User: The target is GDP-mannose pyrophosphatase from Coprothermobacter, possibly just one domain of it: MFKGKFLELELIQEKYEVVRRPAAVGALVYWCSQEKIVMVKHKRPAVNDWVWEIVAGIVEPGESLINAVEREVMEEVGLTVKSVVGLGSFYPTPGYSDEVIHLFYVEADNSKLNRNDTDEDLEPFALKIEDVWKLEHKDMKTLLSLYLSKAKGLLKNMNNG

The starting design is a 63-residue minibinder: MIKKFDTLKEAKEYAKKNIPEYYVLSLGGILSPFFDEAYVFDSKKDMKKFAEEFEKEHGFYNN

Predicted starting complex, target first:
């Protein structure tokens, strides 16, 4: 059994290896004044690769989902949230983890992007919606958020004219 | 002020035309991606209070 800062490994029923995780939020961010999606490119040690992702992070103890979304968007891309649309709640890997991620489409604004002083290997990029679809997507929550947002008519700039 | 709309599109159109500094929530999507009702607010405090009450009511608060 292992207890780390970000996960805990547990054996349940003397048989099942389970990773315990706090809840998380993910936010596909639309930067209103620039009419662009803001993505992050994140270096992930577990896969030793740079991954295109939406804004995401752990919900802190006692923190509401709406506050977690606002905090993560401000921390990672420096935008002020104006609209929040729920996309769904999902188990990323229920075969061995109890993690739940809550996905949102978020409209936000500011005069420019800012990283609010993080030492993480993560960088924000503002992209035209059409260019987001051309990225090499390996992150499931990101692609799911894109398709769910499209299904709700939120990414309408070019396909329906 | 809090105003409910059947769709997100209607909520955003109303907010842009009528409220200088507005906030919009459509949180039913956490329960099902097919829900589209939305709420418009003229204060961030009211928007966040509404969101927190929704989360408590549906068991999302304090995970």
């Amino acid at each position: 059994m292992f207890k780390g800062k970000f996960l805990e490994l547990e054996l349940i029923q003397e048989k099942y290896e389970v990773v315990r995780r706090p809840a998380a939020v993910g936010a596909l961010v639309y930067w209103c004044s620039q009419e662009k999606i803001v993505m992050v490119k994140h270096k992930r040690p577990a896969v030793n690769d740079w991954v295109w992702e939406i804004v995401a992070g752990i919900v802190e103890p006692g923190e509401s989902l709406i506050n977690a979304v606002e905090r993560e968007v401000m921390e990672e891309v420096g935008l002020t949230v104006k609209s929040v649309v729920g996309l769904g709640s999902f188990y990323p890997t229920p075969g061995y983890s109890d993690e739940v991620i809550h996905l949102f489409y978020v409209e936000a604004d500011n005069s420019k992007l800012n990283r609010n002083d993080t030492d993480e290997d993560l960088e924000p990029f503002a992209l035209k919606i059409e260019d987001v679809w051309k990225l090499e997507h390996k992150d499931m929550k990101t692609l799911l958020s894109l398709y769910l947002s499209k299904a709700k008519g939120l990414l309408k700039n070019m396909n329906n004219g | 002020m809090i105003k409910k709309f059947d769709t997100l599109k209607e909520a955003k159109e109303y907010a842009k035309k009528n409220i200088p500094e507005y906030y919009v929530l459509s949180l039913g999507g956490i329960l099902s991606p097919f829900f589209d009702e939305a709420y418009v607010f003229d204060s961030k405090k009211d928007m966040k209070k509404f969101a927190e009450e929704f989360e408590k009511e549906h068991g999302f608060y304090n995970n």

How does it sit on the target?

Reply: Every structure and outcome here comes from computation, with no binding measured. The binder's second strand pairs with the target's strand at K82 to G86, and the following loop reaches target G88, F104 and K152. The binder's second helix lies against target S64 to E70, its first helix meets target V85, E107 and L154, and its tail touches target L65 and H102.

User: What does E55R do to the binder?

Reply: E55, in the second helix, rests against target S64 and L65 and hydrogen bonds to the backbone of target L65 and I66. The mutant is a far poorer predicted binder. It cannot be placed reliably, so its contacts are unknown. Glutamate probably suits the backbone NH groups at the start of that target helix, whose hydrogen bonds arginine cannot accept.

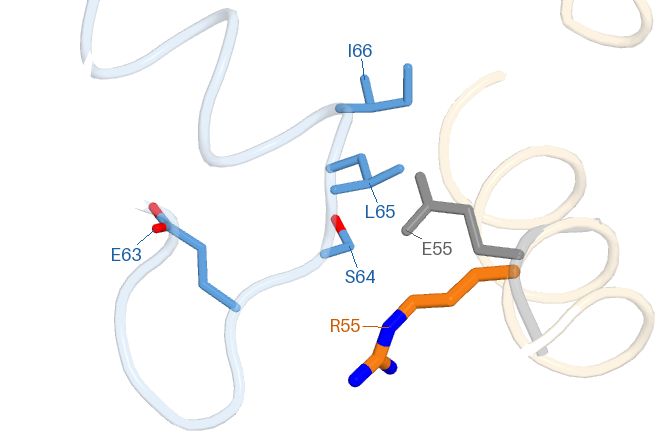
E55R near target S64, L65 and I66, with the old side chain gray, the new one orange and target residues blue. These views use one predicted model apiece and draw its polar contacts as dashes; a bond that most other predictions lack is treated as absent in the text.

User: What about K12Q?

Reply: K12, in the first helix, forms a salt bridge with target E107. Predicted binding is about the same with glutamine, which only grazes target E107 and L154. Lysine's salt bridge apparently adds little, and the starting design remains the working design.

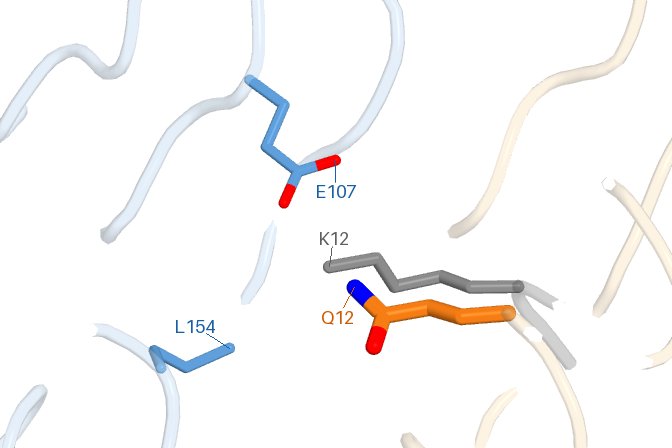
K12Q beside target E107 and L154.

User: And L25I+K48R?

Reply: L25, on the pairing strand, leans on target V84. K48, in the second helix, hydrogen bonds to target N67 and lies against target E70 in a salt bridge. Together the mutations make a poorer predicted binder. I25 just brushes target I66 and V84, while R48 keeps the salt bridge but loses the hydrogen bond and packing. Either looser fit could be responsible.

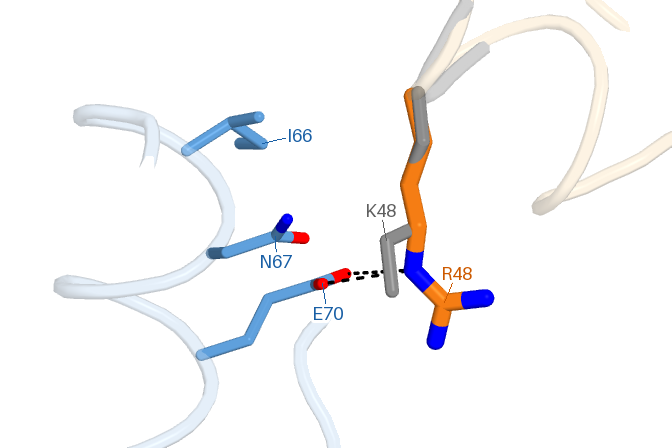
K48R with target I66, N67 and E70.

User: How does S26F fare?

Reply: S26 sits against target V85, and its backbone pairs with target V84 and G86. With phenylalanine, the design is a much poorer predicted binder. Those contacts all survive, and binder Y22 even gains one with target K82, so the contacts do not explain the drop. The ring may be too bulky where the strands meet.

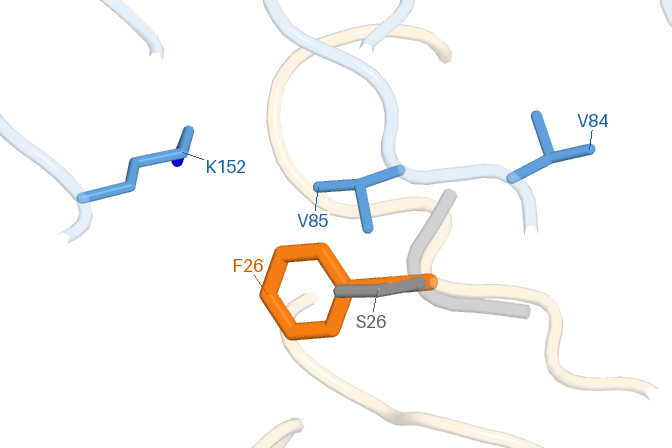
S26F near target V84, V85 and K152.

User: What happens with V24I+K44F?

Reply: V24 makes backbone hydrogen bonds with target K82 and V84, and K44, in the second helix, has a salt bridge to target E70. This mutant is a better predicted binder and becomes the working design. The backbone of I24 bonds to target S83 and V84, and F44 lies against target E70 and V81. Binder L27 also gains contact with target F104, while binder L25 leaves target V84. Added nonpolar surface may help, but neither mutation can be credited alone.

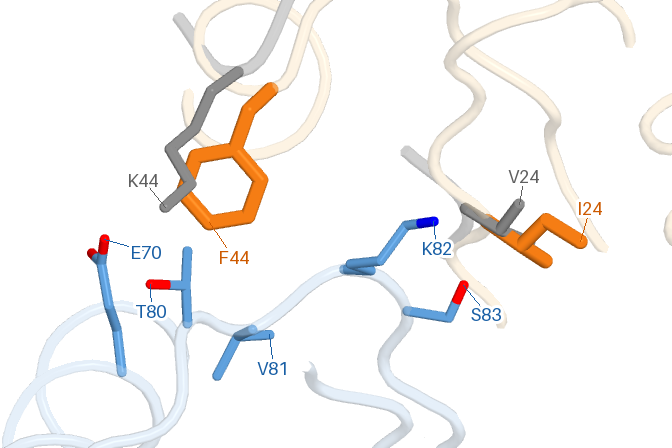
V24I+K44F with target E70, V81, K82 and S83.

User: What does G29Q+I30H do?

Reply: Both are in the loop after the pairing strand. G29 pairs its backbone with target G88, while I30 touches target G86 and F104 and bonds through its backbone to target S89. The result is a poorer predicted binder. Neither new residue holds a steady contact, and the second helix and tail lose some of theirs. The loop may need glycine's flexibility, a nonpolar residue at 30, or both.

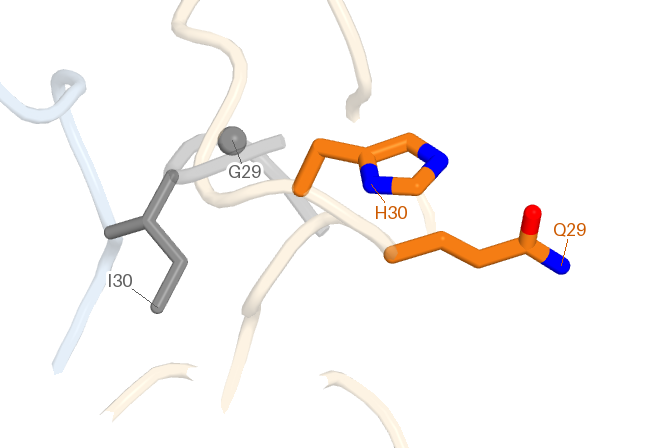
G29Q+I30H, with the old binder laid onto the new pose and no target residue near enough to draw.

User: And F60L?

Reply: F60, in the tail, rests on target L65 and H102. The mutant is neither a better nor a poorer predicted binder, and is not carried forward. Leucine hardly reaches either residue, while binder I30 picks up target G88. The ring seems dispensable.

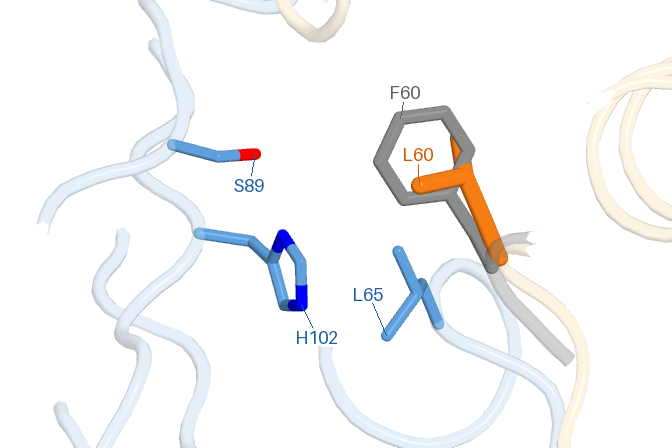
F60L near target L65, S89 and H102.

User: What about I30F+F44K?

Reply: I30 contacts target G86, S89 and F104, and F44 covers target E70 and V81. Predicted binding stays roughly level, so the working design stands. F30 spreads over target G86, G88, H102 and F104. The restored K44 regains its salt bridge to target E70 and hydrogen bonds to the backbone of target V81. Both mutations may be neutral, or one may offset the other.

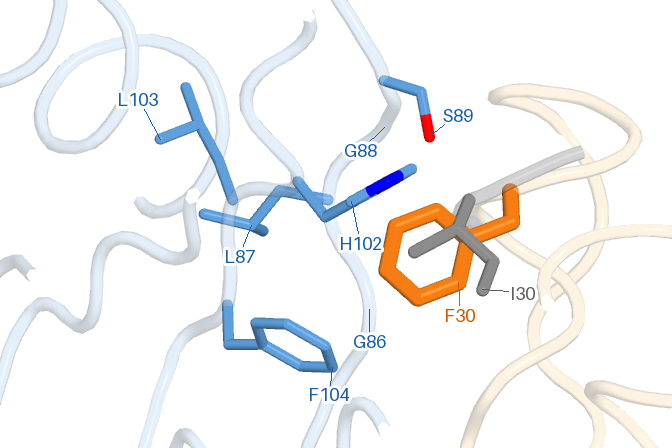
I30F with target G86, G88, H102 and F104.

User: How does K12R compare?

Reply: K12 still has its salt bridge to target E107. Arginine gives a better predicted binder, and the mutation joins the working design. R12 keeps the bridge and also lies against target L154. Since glutamine matched lysine, the gain probably comes from arginine's longer reach and flat guanidinium group serving both neighbors, rather than from charge alone.

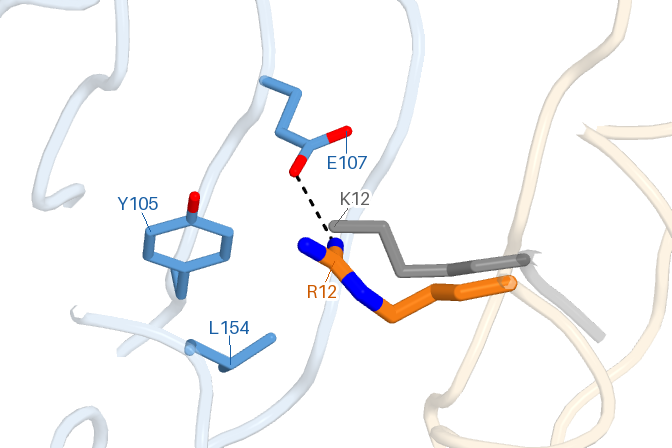
K12R with target Y105, E107 and L154.

User: And S26N+D36N?

Reply: S26 contacts target V84 to G86, and D36, in a loop, forms a salt bridge with target K152 in the working design. This pair yields a poorer predicted binder. N26 keeps serine's contacts, but N36 has no lasting partner. Binder F35 also loses its backbone bond to target K152, and binder R12 leaves target L154. The missing charge, a larger residue at 26, or both could be the cause.

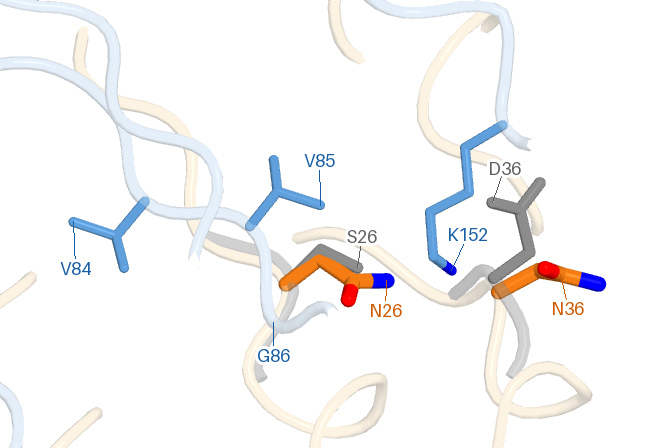
S26N+D36N near target V84, V85, G86 and K152.

User: What does E55N do?

Reply: E55 touches target S64 and L65 and bonds to the backbone of target L65 and I66. The mutant is a far poorer predicted binder. N55 touches and hydrogen bonds to target S64 alone. Taken with the arginine result, this suggests that polarity is not enough: capping the target helix appears to need glutamate's reach and negative charge.

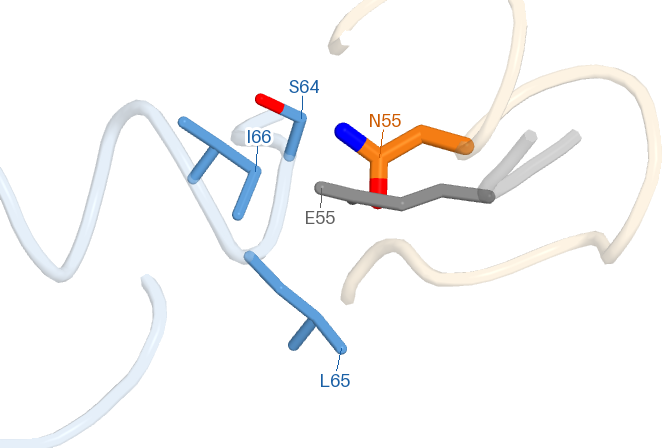
E55N with target S64, L65 and I66.

User: What about S26M+F60L?

Reply: S26 lies along target V84 to G86, and F60 sits on target L65 and H102. The combination is a poorer predicted binder. M26 retains the strand pairing and L60 makes only faint contact, while binder L8 leaves target V85 and binder R12 leaves target L154. F60L alone made little difference earlier, so methionine is the likelier cause. Every larger residue tried at 26 accompanies a decline, which suggests limited room.

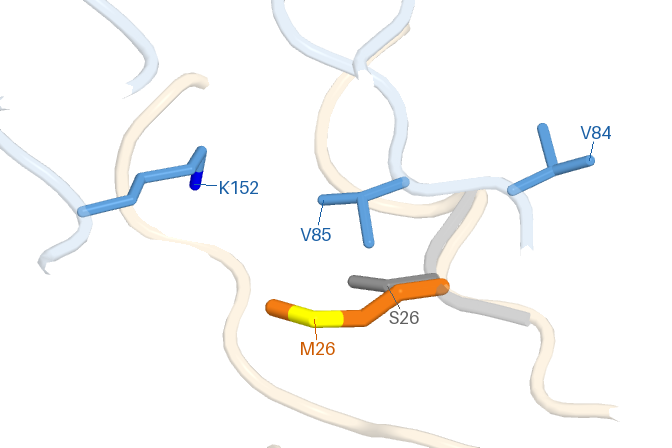
S26M near target V84, V85 and K152.

User: And G29N+N63D?

Reply: G29 pairs with target G88, and binder N63, at the chain's end, has no steady contact in the working design. This mutant is a much poorer predicted binder. N29 trades that pairing for contact with target G86 and L87 and a hydrogen bond to target K152, which loses its bonds to the backbone of binder P33 and F35. Binder D63 only skims target G62. A side chain at 29 may disrupt the loop, though the mutations are not tested separately.

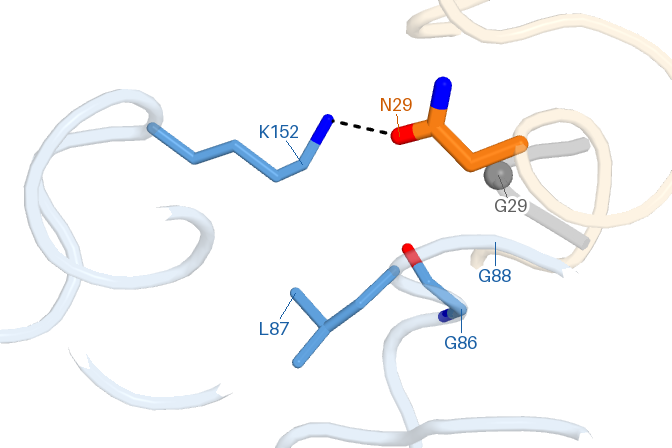
G29N with target G86, L87, G88 and K152.

User: What happens with I24A?

Reply: I24 bonds through its backbone to target S83 and V84. Alanine makes the design a far poorer predicted binder. A24 keeps both bonds and adds one to target K82, so the contacts offer no explanation. A larger, beta-branched residue may stabilize the strand or the binder's own packing.

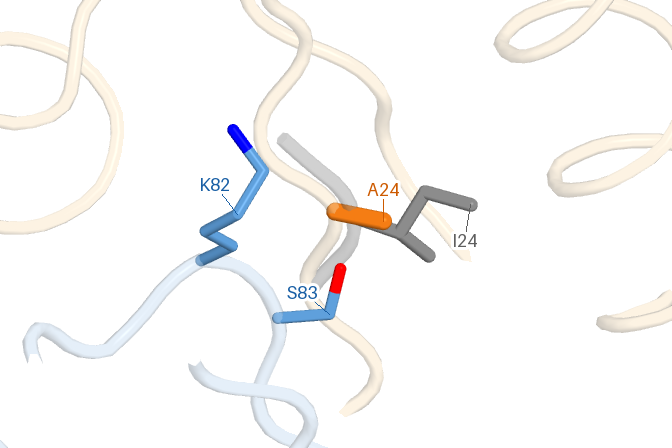
I24A beside target K82 and S83.

User: How about I30L?

Reply: I30 touches target F104, and its backbone bonds to target S89. The leucine mutant is a better predicted binder and becomes the working design. L30 lies across target G86, G88 and F104, and binder L25 returns to target V84, although the backbone bonds from binder 29 and 30 are lost. Leucine's shape probably fits the flat surface left by the two glycines. Phenylalanine covered it too, with no net gain, but came with a second mutation.

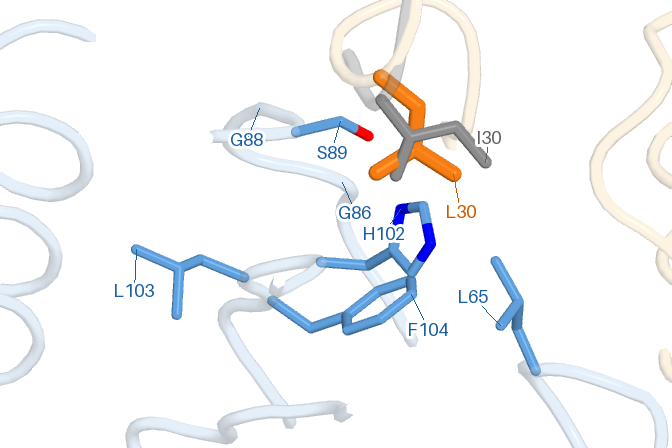
I30L with target G86, G88, H102 and F104.

User: And K48E?

Reply: K48 leans on target I66, hydrogen bonds to target N67 and forms a salt bridge with target E70. Reversing its charge gives a poorer predicted binder. E48 loses these contacts and sits near the like charge of target E70, so repulsion is a likely contributor.

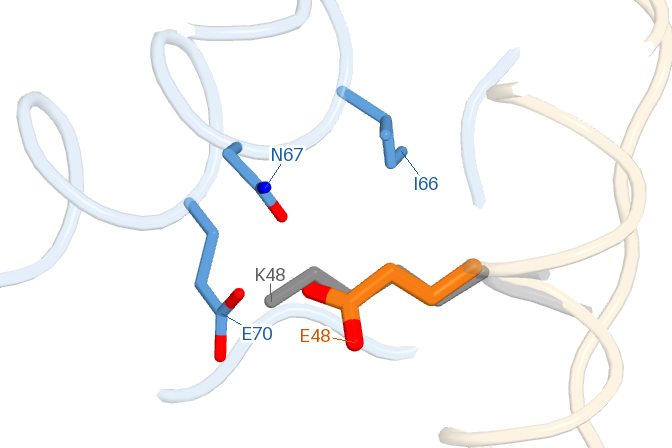
K48E with target I66, N67 and E70.

User: Which design comes out best overall?

Reply: The one carrying K12R+V24I+I30L+K44F is a far better predicted binder than the start, with a confidently modelled interface: MIKKFDTLKEAREYAKKNIPEYYILSLGGLLSPFFDEAYVFDSFKDMKKFAEEFEKEHGFYNN

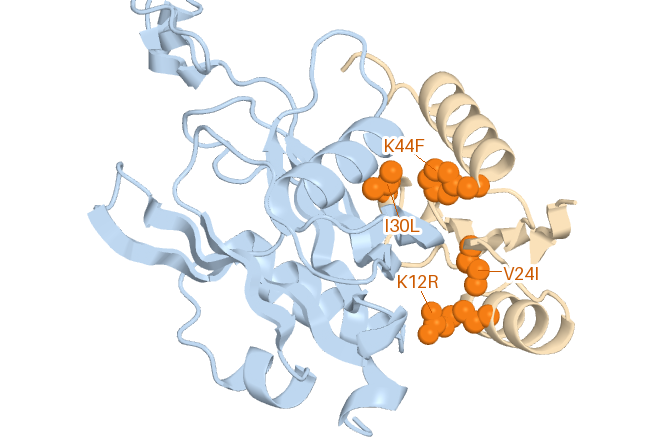
The final complex, with the target pale blue, the binder pale orange and side chains that differ from the start as orange spheres.

User: So what does this target want from a binder?

Reply: The predictions favor a strand paired along target S83 to G86, with a beta-branched residue such as isoleucine at binder 24 and a small serine at 26. They favor glutamate at binder 55 to cap the helix at target L65 and I66, leucine at 30 over target G86, G88 and F104, and arginine at 12 to meet both target E107 and L154.

Near target E70, lysine is preferred at binder 48, while phenylalanine at 44 fits but has no separately established benefit. Glycine at binder 29 and aspartate at 36 look worth keeping, though the evidence comes from paired mutations. Binder 60 tolerates leucine.

The predictions argue against replacing binder E55, enlarging 26, shrinking 24 to alanine, putting polar side chains at 29 and 30, or placing a negative charge at 48 beside target E70.